Target, the flagellar assembly factor FliW from Campylobacterales: MKLKIVSPILGFESVKEVHFSPIDDFFSRIENEPISFTLIRPERLRQYAFEIPLFYKDLLQAQSDEDLEVYTIITVYKPIEKSTVNFAAPVLINPKKGLLAQVMLDDTKYPEYGIREPIENYLGKED

Starting binder, an antibody Fv: VH: QVQLQQSGGGLVQPGGSMKIFCAASGFNFRKAVMDWVRQSPEKGLEWVAEIFKLLGLQETYYAESVKGRFTITRDDSKSRMSLQMNSLRAEDTGIYYCSGLDDYPTYWGQGTTVTVSS VL: DIQLTQTPLSLPVSLGDQASISCRSSQSLLDFDGDTYLHWYLQKPGQSPKLLIYKNSERFSGVPDRFSGSGSGTDFTLKISSVEAEDLGVYFCSQYLKLLTFGGGTKLEIK

The two are predicted to dock like this:
Amino acid sequence: MKLKIVSPILGFESVKEVHFSPIDDFFSRIENEPISFTLIRPERLRQYAFEIPLFYKDLLQAQSDEDLEVYTIITVYKPIEKSTVNFAAPVLINPKKGLLAQVMLDDTKYPEYGIREPIENYLGKED
Amino acid sequence: QVQLQQSGGGLVQPGGSMKIFCAASGFNFRKAVMDWVRQSPEKGLEWVAEIFKLLGLQETYYAESVKGRFTITRDDSKSRMSLQMNSLRAEDTGIYYCSGLDDYPTYWGQGTTVTVSS
Amino acid sequence: DIQLTQTPLSLPVSLGDQASISCRSSQSLLDFDGDTYLHWYLQKPGQSPKLLIYKNSERFSGVPDRFSGSGSGTDFTLKISSVEAEDLGVYFCSQYLKLLTFGGGTKLEIK
């Protein structure tokens, strides 16, 4: 499905829409040249929760948190276990409204959520 | 004692199809990054396709010159990788190598010759 | 895609000479983890490629110490301090920072 970007993806601020494709229960892809990212539902890897700022709920036209799906961007490296997840800047999607926003979390409130965390820290969760 | 044993190959007419295989032993195939690389006098070593798993998700990538015509697959239970080649062209002629296994191609198969000619 | 350009295409030498082979990348091969994803291979006549040097400067197991890799960013060099007959063949640089690519090769041959 096509999603309108209402808060920019870091480093790709000129891209205003992407095509979203689910792959399985936890993985999805967003694409619009030059963007080609794999998204993972963060609960596949860890306990992950944060308070969604009202500003972003308004941008995403969310009436409740249940209108939004939470994803994180995974960056692939080799060896594969050194691939990283951006837990500091989740991607929120309102599928009913066709909207996407990247949210920068407050690092003083969520110091445990790093921008470049290796998946090797979480490999036991894939069982 | 890592081994990559290739099979398949031979002569095929333009527009034809062929499947080549790579059987692996001596390492954890399920966690490996595996590639097909071909070699010709005109182009030297040319990457063709790659397959790996990311947290159980199978990822595949293709060189632009083969995209839509070639399909890389893996069978983890048999520790075997395959390359299905369709709509073959004369420029696909070469020696095809499988390679792996980590953050760089460490080990290479013996090569499989594919000849696309009338 | 990351392009790799090797020079020279052919390198005739006498046994015992030093040899140098250059590889230039279209973009930096240094990763944010501090590793450089530039590798060197030798393909002897009638054989498949074999790994010599990984991550710019690390010799693979069993590779003689007359082989050394150096360079940084986009410019890399493979040196052979004293060429032996068994060193003949085609040398390739390769990167695996992104999708795998290769240099065009350098044929090392005896004068």

Binder residues are marked HC (heavy chain) or LC (light chain) and numbered sequentially along each chain; unmarked residues belong to the target. Every structure and binding outcome here is a computed prediction, not a measurement.

The site has a hydrophobic stretch, including Ile23, Phe27, Leu45, Ile74, Val76, Ile80 and Ile119, which the HC CDR2 loop covers. Next to it, the loop bearing Tyr77, Lys78 and Pro79 meets both chains. Salt bridges join HC Glu50 to Lys78 and HC Glu59 to Arg29. The starting binder is our first working design.

Design 1 combines HC p.Leu54Tyr and HC p.Leu57Thr. The first leucine touches Ile74, the second Ile23 and Phe27. The predicted effect is strongly unfavorable for binding. The variant cannot be placed reliably on the target. Tyrosine may be too bulky, or threonine too short and polar.

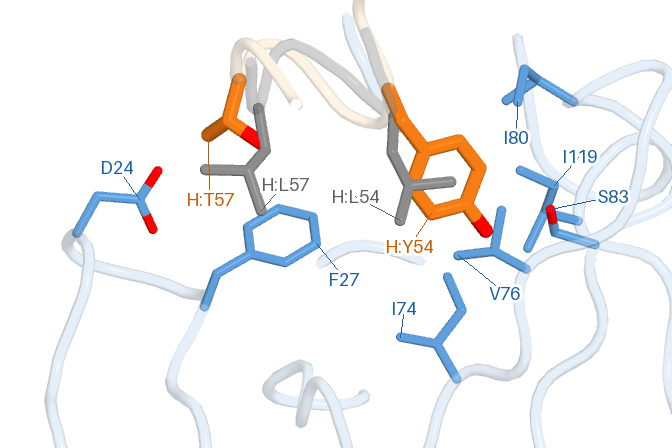
HC p.Leu54Tyr and HC p.Leu57Thr are overlaid on the earlier pose near Phe27 and Ile74, with old side chains gray, new ones orange and target residues blue. Dashes in these pictures mark polar contacts in a single prediction; the text follows the consensus of the predictions, so the two can differ.

Design 2 tries HC p.Val33Arg, HC p.Leu54Tyr and LC p.Asp31Pro. The valine contacts Lys78 and Ile80, the leucine Ile74, and the aspartate Tyr77. What these changes do, basically, is reduce predicted binding. The pose is again uncertain. Arginine could repel Lys78 and proline could distort its loop, but no change is tested alone.

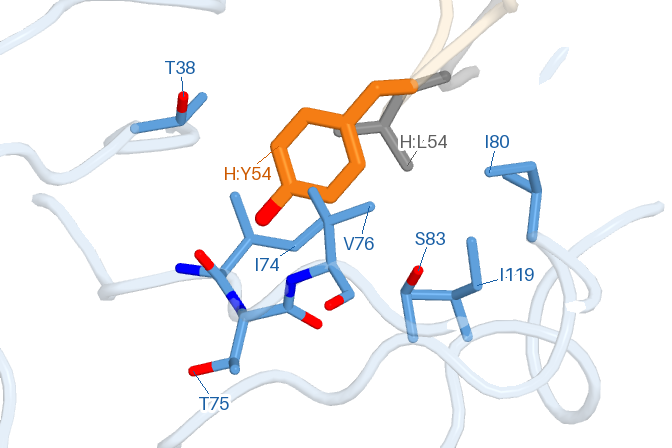
HC p.Leu54Tyr is overlaid on the earlier pose beside Ile74, Val76 and Ile80.

Design 3 is LC p.Phe32Tyr, at a ring lying against Tyr77, Thr84 and Arg116. The model reports improved binding to the target. Tyrosine keeps those contacts, reaches Lys82 and hydrogen-bonds to its backbone. The added hydroxyl probably helps by finding a polar partner without disturbing the ring. This becomes the working design.

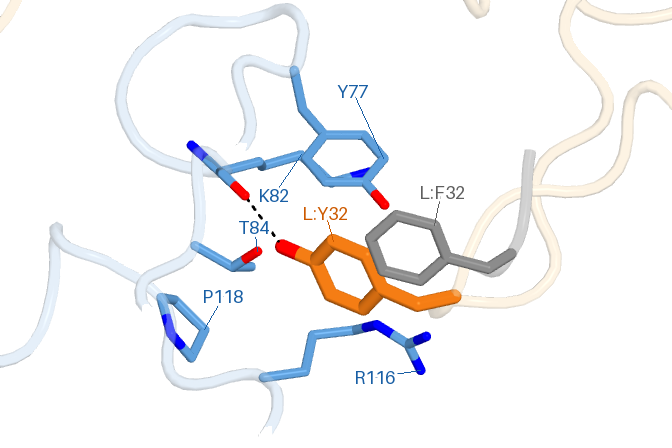
LC p.Phe32Tyr is shown with Tyr77, Lys82, Thr84 and Arg116.

Design 4 pairs HC p.Phe52His with HC p.Leu57Ser. The phenylalanine covers Val76 and Ile80; the leucine covers Ile23 and Phe27. Of the two binders, the working design is predicted to be much the better. The variant has no dependable pose. Both replacements are smaller and more polar, which likely suits this greasy surface poorly.

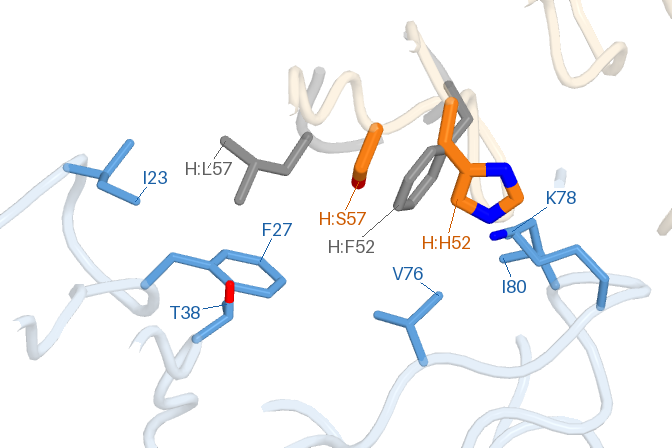
HC p.Phe52His and HC p.Leu57Ser are overlaid on the earlier pose near Ile23, Phe27, Val76 and Ile80.

Design 5 makes HC p.Asp103Gln, where the aspartate touches Pro79. As a result, predicted affinity is lost. Glutamine still touches Pro79, so the contacts do not explain the drop.

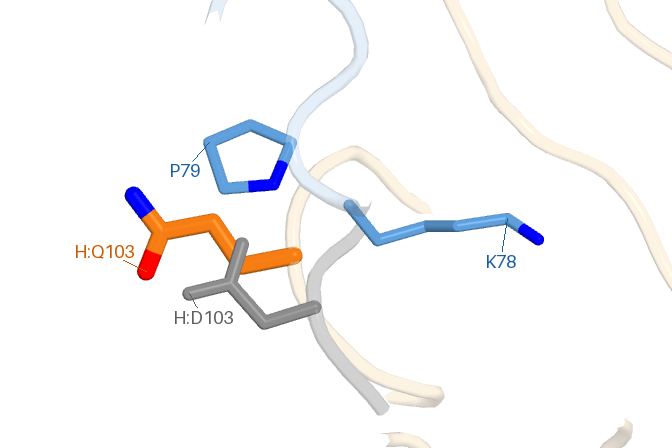
HC p.Asp103Gln is shown beside Lys78 and Pro79.

Design 6 brings HC p.Leu55Ile and HC p.Gln58Val. The leucine rests against Phe27, Leu45 and Ile119, while the glutamine has no lasting target contact. The computed effect is favorable for binding. Isoleucine keeps all three partners and adds side-chain contact with Arg44 and Leu123. The valine stays clear of the target, and LC Tyr32 no longer nestles against Lys82. A fuller fit at HC position 55 is plausible, though the valine could help by shaping the loop. Both changes enter the working design.

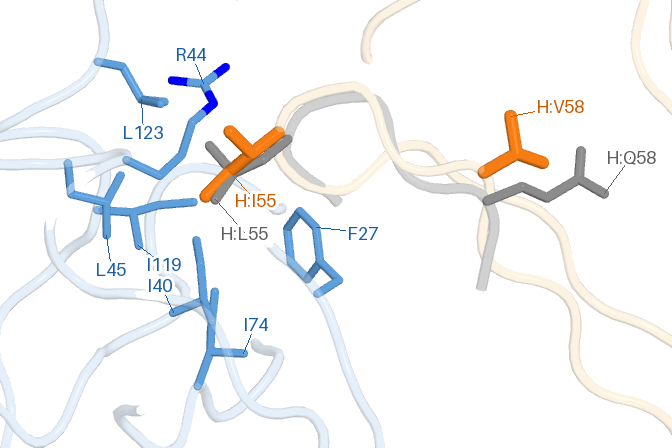
HC p.Leu55Ile and HC p.Gln58Val are shown with Phe27, Arg44, Leu45, Ile119 and Leu123.

Design 7 joins HC p.Leu57Trp to HC p.Asp103Asn. The leucine meets Ile23 and Phe27, and the aspartate now meets Lys78 and Pro79. In the prediction, the pair sharply reduces binding. No trustworthy arrangement emerges. Tryptophan may overfill the leucine's space, although the asparagine could also contribute.

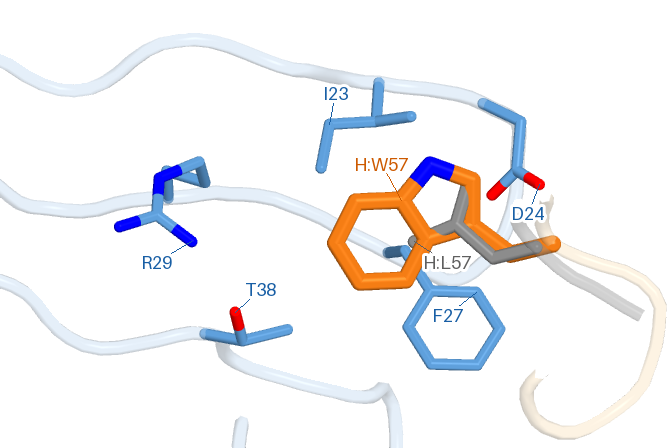
HC p.Leu57Trp is shown near Ile23, Phe27 and Arg29.

Design 8 carries HC p.Glu50Gln and HC p.Leu54Val. The glutamate forms the salt bridge with Lys78, and the leucine contacts Ile74. The model reports severely impaired binding. It cannot settle on a pose. Glutamine removes the charge that pairs with Lys78, and valine shortens the reach toward Ile74; either could matter.

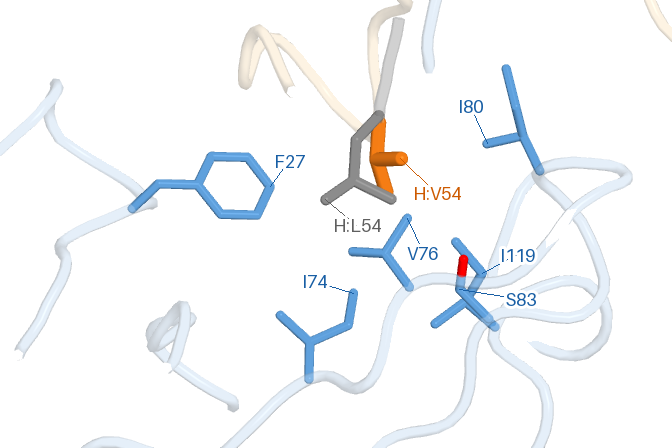
HC p.Leu54Val is shown with Phe27, Ile74, Val76 and Ile80.

Design 9 introduces HC p.Leu54Met and HC p.Ile55Met. The leucine touches Ile74; the isoleucine touches Phe27, Arg44, Leu45, Ile119 and Leu123. Between variant and working design, the prediction favors the working design by far. HC Met54 adds Val76, Ile80 and Ile119 to its contacts, while HC Met55 trades Ile119 for Ile40. LC Lys55 also comes close to the like-charged Lys82. That repulsion, and the cost of ordering two flexible side chains, may outweigh the extra contact.

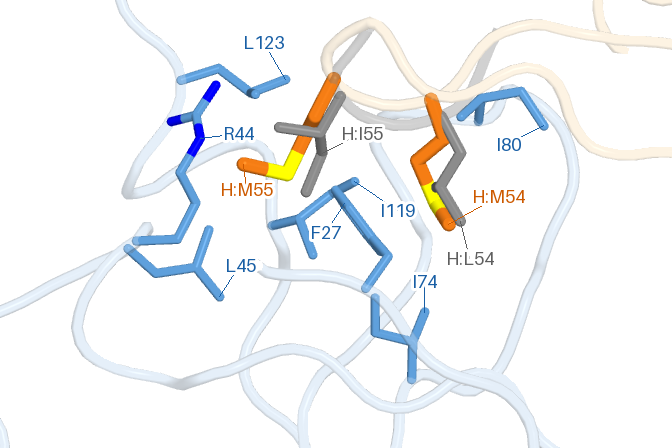
HC p.Leu54Met and HC p.Ile55Met are shown among Phe27, Leu45, Ile74, Ile80 and Ile119.

Design 10 is HC p.Ile55Tyr, replacing the same isoleucine among Phe27, Arg44, Leu45, Ile119 and Leu123. With this change, computed affinity falls. Tyrosine retains Ile119 and Leu123 and reaches Glu126, with a backbone hydrogen bond, but leaves Phe27, Arg44 and Leu45. The ring is probably too large for the recess the isoleucine fills.

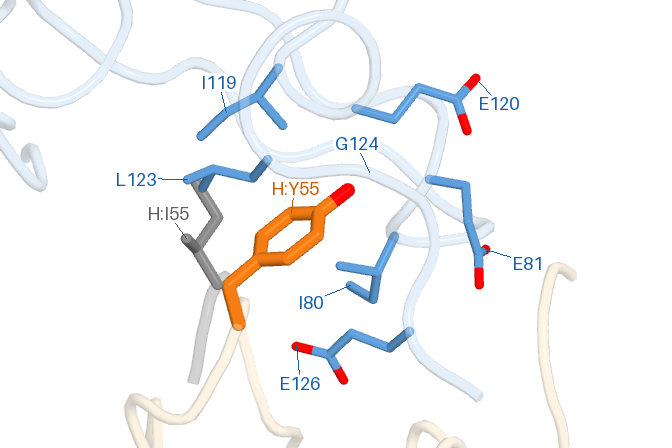
HC p.Ile55Tyr is shown near Ile119, Leu123 and Glu126.

Design 11 combines HC p.Leu54Ser, LC p.Tyr32Trp and LC p.Tyr96Asp. In the working design these positions touch Ile74, Arg116 and Lys78, respectively. The expected effect on binding is very unfavorable. The binder's position is too uncertain to read contacts from. Serine and aspartate give up nonpolar surface, and tryptophan adds bulk while removing a hydroxyl, so several causes are possible.

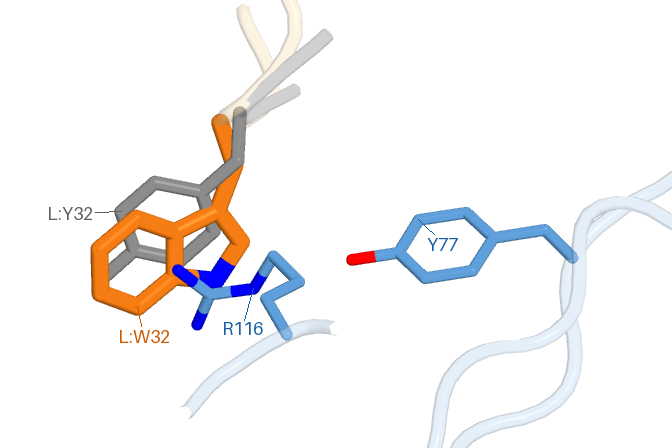
LC p.Tyr32Trp is overlaid on the earlier pose beside Tyr77 and Arg116.

Design 12 makes HC p.Phe52Tyr, HC p.Asp103Gln and LC p.Tyr96Phe. The phenylalanine contacts Val76 and Ile80, the aspartate Lys78 and Pro79, and the tyrosine Lys78. Together, the changes greatly boost predicted binding. Both new rings keep their predecessors' partners, and HC Gln103 now hydrogen-bonds to Glu81. Nearby, HC Leu101 gains contact with Lys78 and HC Tyr104 with Pro79, suggesting that HC CDR3 seats more closely. The same glutamine lowered predicted binding in design 5, so its value may depend on context, and no single change can take the credit. All three pass into the working design.

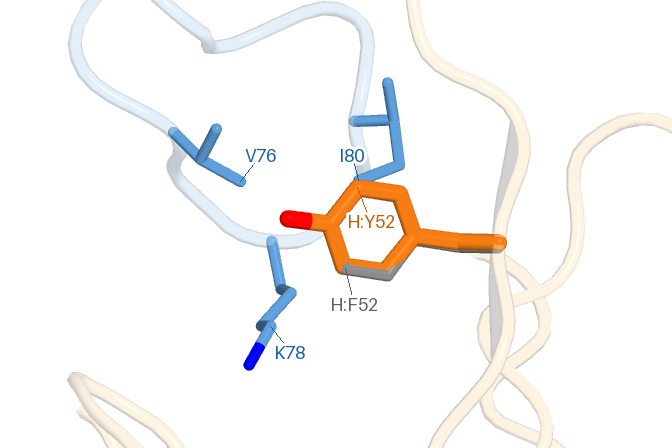
HC p.Phe52Tyr is shown with Val76, Lys78 and Ile80.

Design 13 is HC p.Leu54Ile, at a leucine now touching Phe27 and Ile74. Modelled binding is essentially unaltered. Isoleucine keeps Ile74 and exchanges Phe27 for Ile80 and Ile119. HC Ile55 picks up Ile40, while HC Leu101 loses Lys78. The gains and losses seem to cancel, and the working design keeps its leucine.

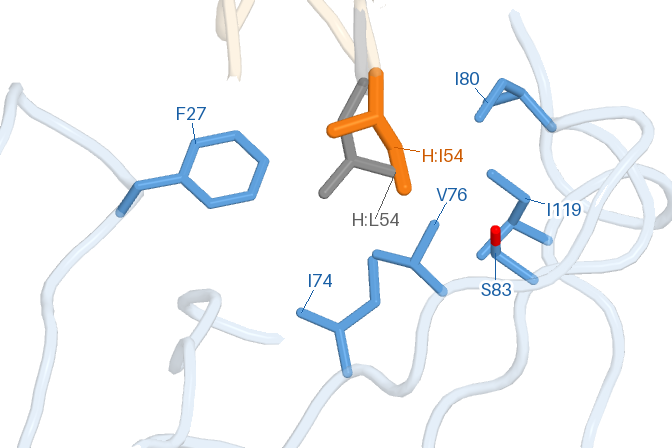
HC p.Leu54Ile is shown among Phe27, Ile74, Ile80 and Ile119.

Design 14 tests HC p.Tyr52Met, where the ring lies on Val76 and Ile80. Of the two, the working design is the far better predicted binder. The variant finds no convincing pose. Methionine is hydrophobic too, so the likely loss is the broad, rigid face of the ring.

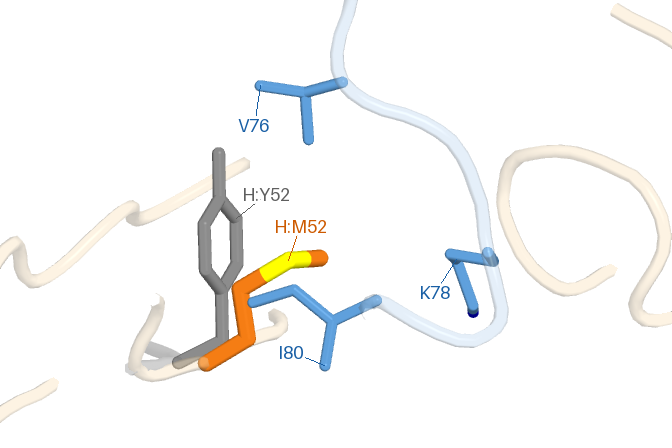
HC p.Tyr52Met is shown beside Val76, Lys78 and Ile80.

The best overall is design 12, predicted to bind far better than the start, with a confidently modelled interface. It carries HC p.Phe52Tyr, p.Leu55Ile, p.Gln58Val and p.Asp103Gln, plus LC p.Phe32Tyr and p.Tyr96Phe.

Its sequence: VH: QVQLQQSGGGLVQPGGSMKIFCAASGFNFRKAVMDWVRQSPEKGLEWVAEIYKLIGLVETYYAESVKGRFTITRDDSKSRMSLQMNSLRAEDTGIYYCSGLDQYPTYWGQGTTVTVSS VL: DIQLTQTPLSLPVSLGDQASISCRSSQSLLDYDGDTYLHWYLQKPGQSPKLLIYKNSERFSGVPDRFSGSGSGTDFTLKISSVEAEDLGVYFCSQFLKLLTFGGGTKLEIK

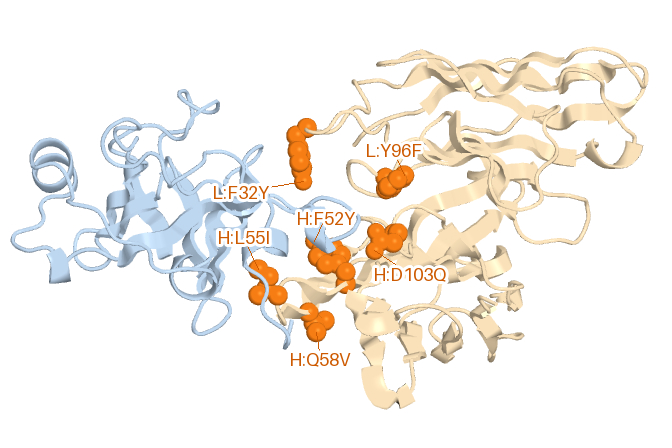
The final complex shows the target in pale blue, the binder in pale orange and the side chains that differ from the start as orange spheres.

What does FliW want from a binder? On its hydrophobic stretch, the predictions favor tyrosine or phenylalanine at HC 52, over Val76 and Ile80, and branched aliphatic side chains nearby: leucine or isoleucine at HC 54, isoleucine at HC 55 and leucine at HC 57. The favored design surrounds Lys78 with HC Val33, HC Leu101, LC Tyr37 and LC Phe96, and retains the salt bridges from HC Glu50 and HC Glu59. At Lys82, it offers a hydrogen bond from LC Tyr32 to the backbone and salt bridges from LC Asp31, LC Asp33 and LC Asp35. Glutamine at HC 103 reaches Glu81, but is favored only in combination.

The predictions argue against methionine at HC 52 and tyrosine at HC 55. More tentatively, since the evidence comes from combined changes, they disfavor small polar, bulky or flexible replacements for the aliphatic residues of HC CDR2, loss of the acid facing Lys78, and positive charge near Lys78 or Lys82.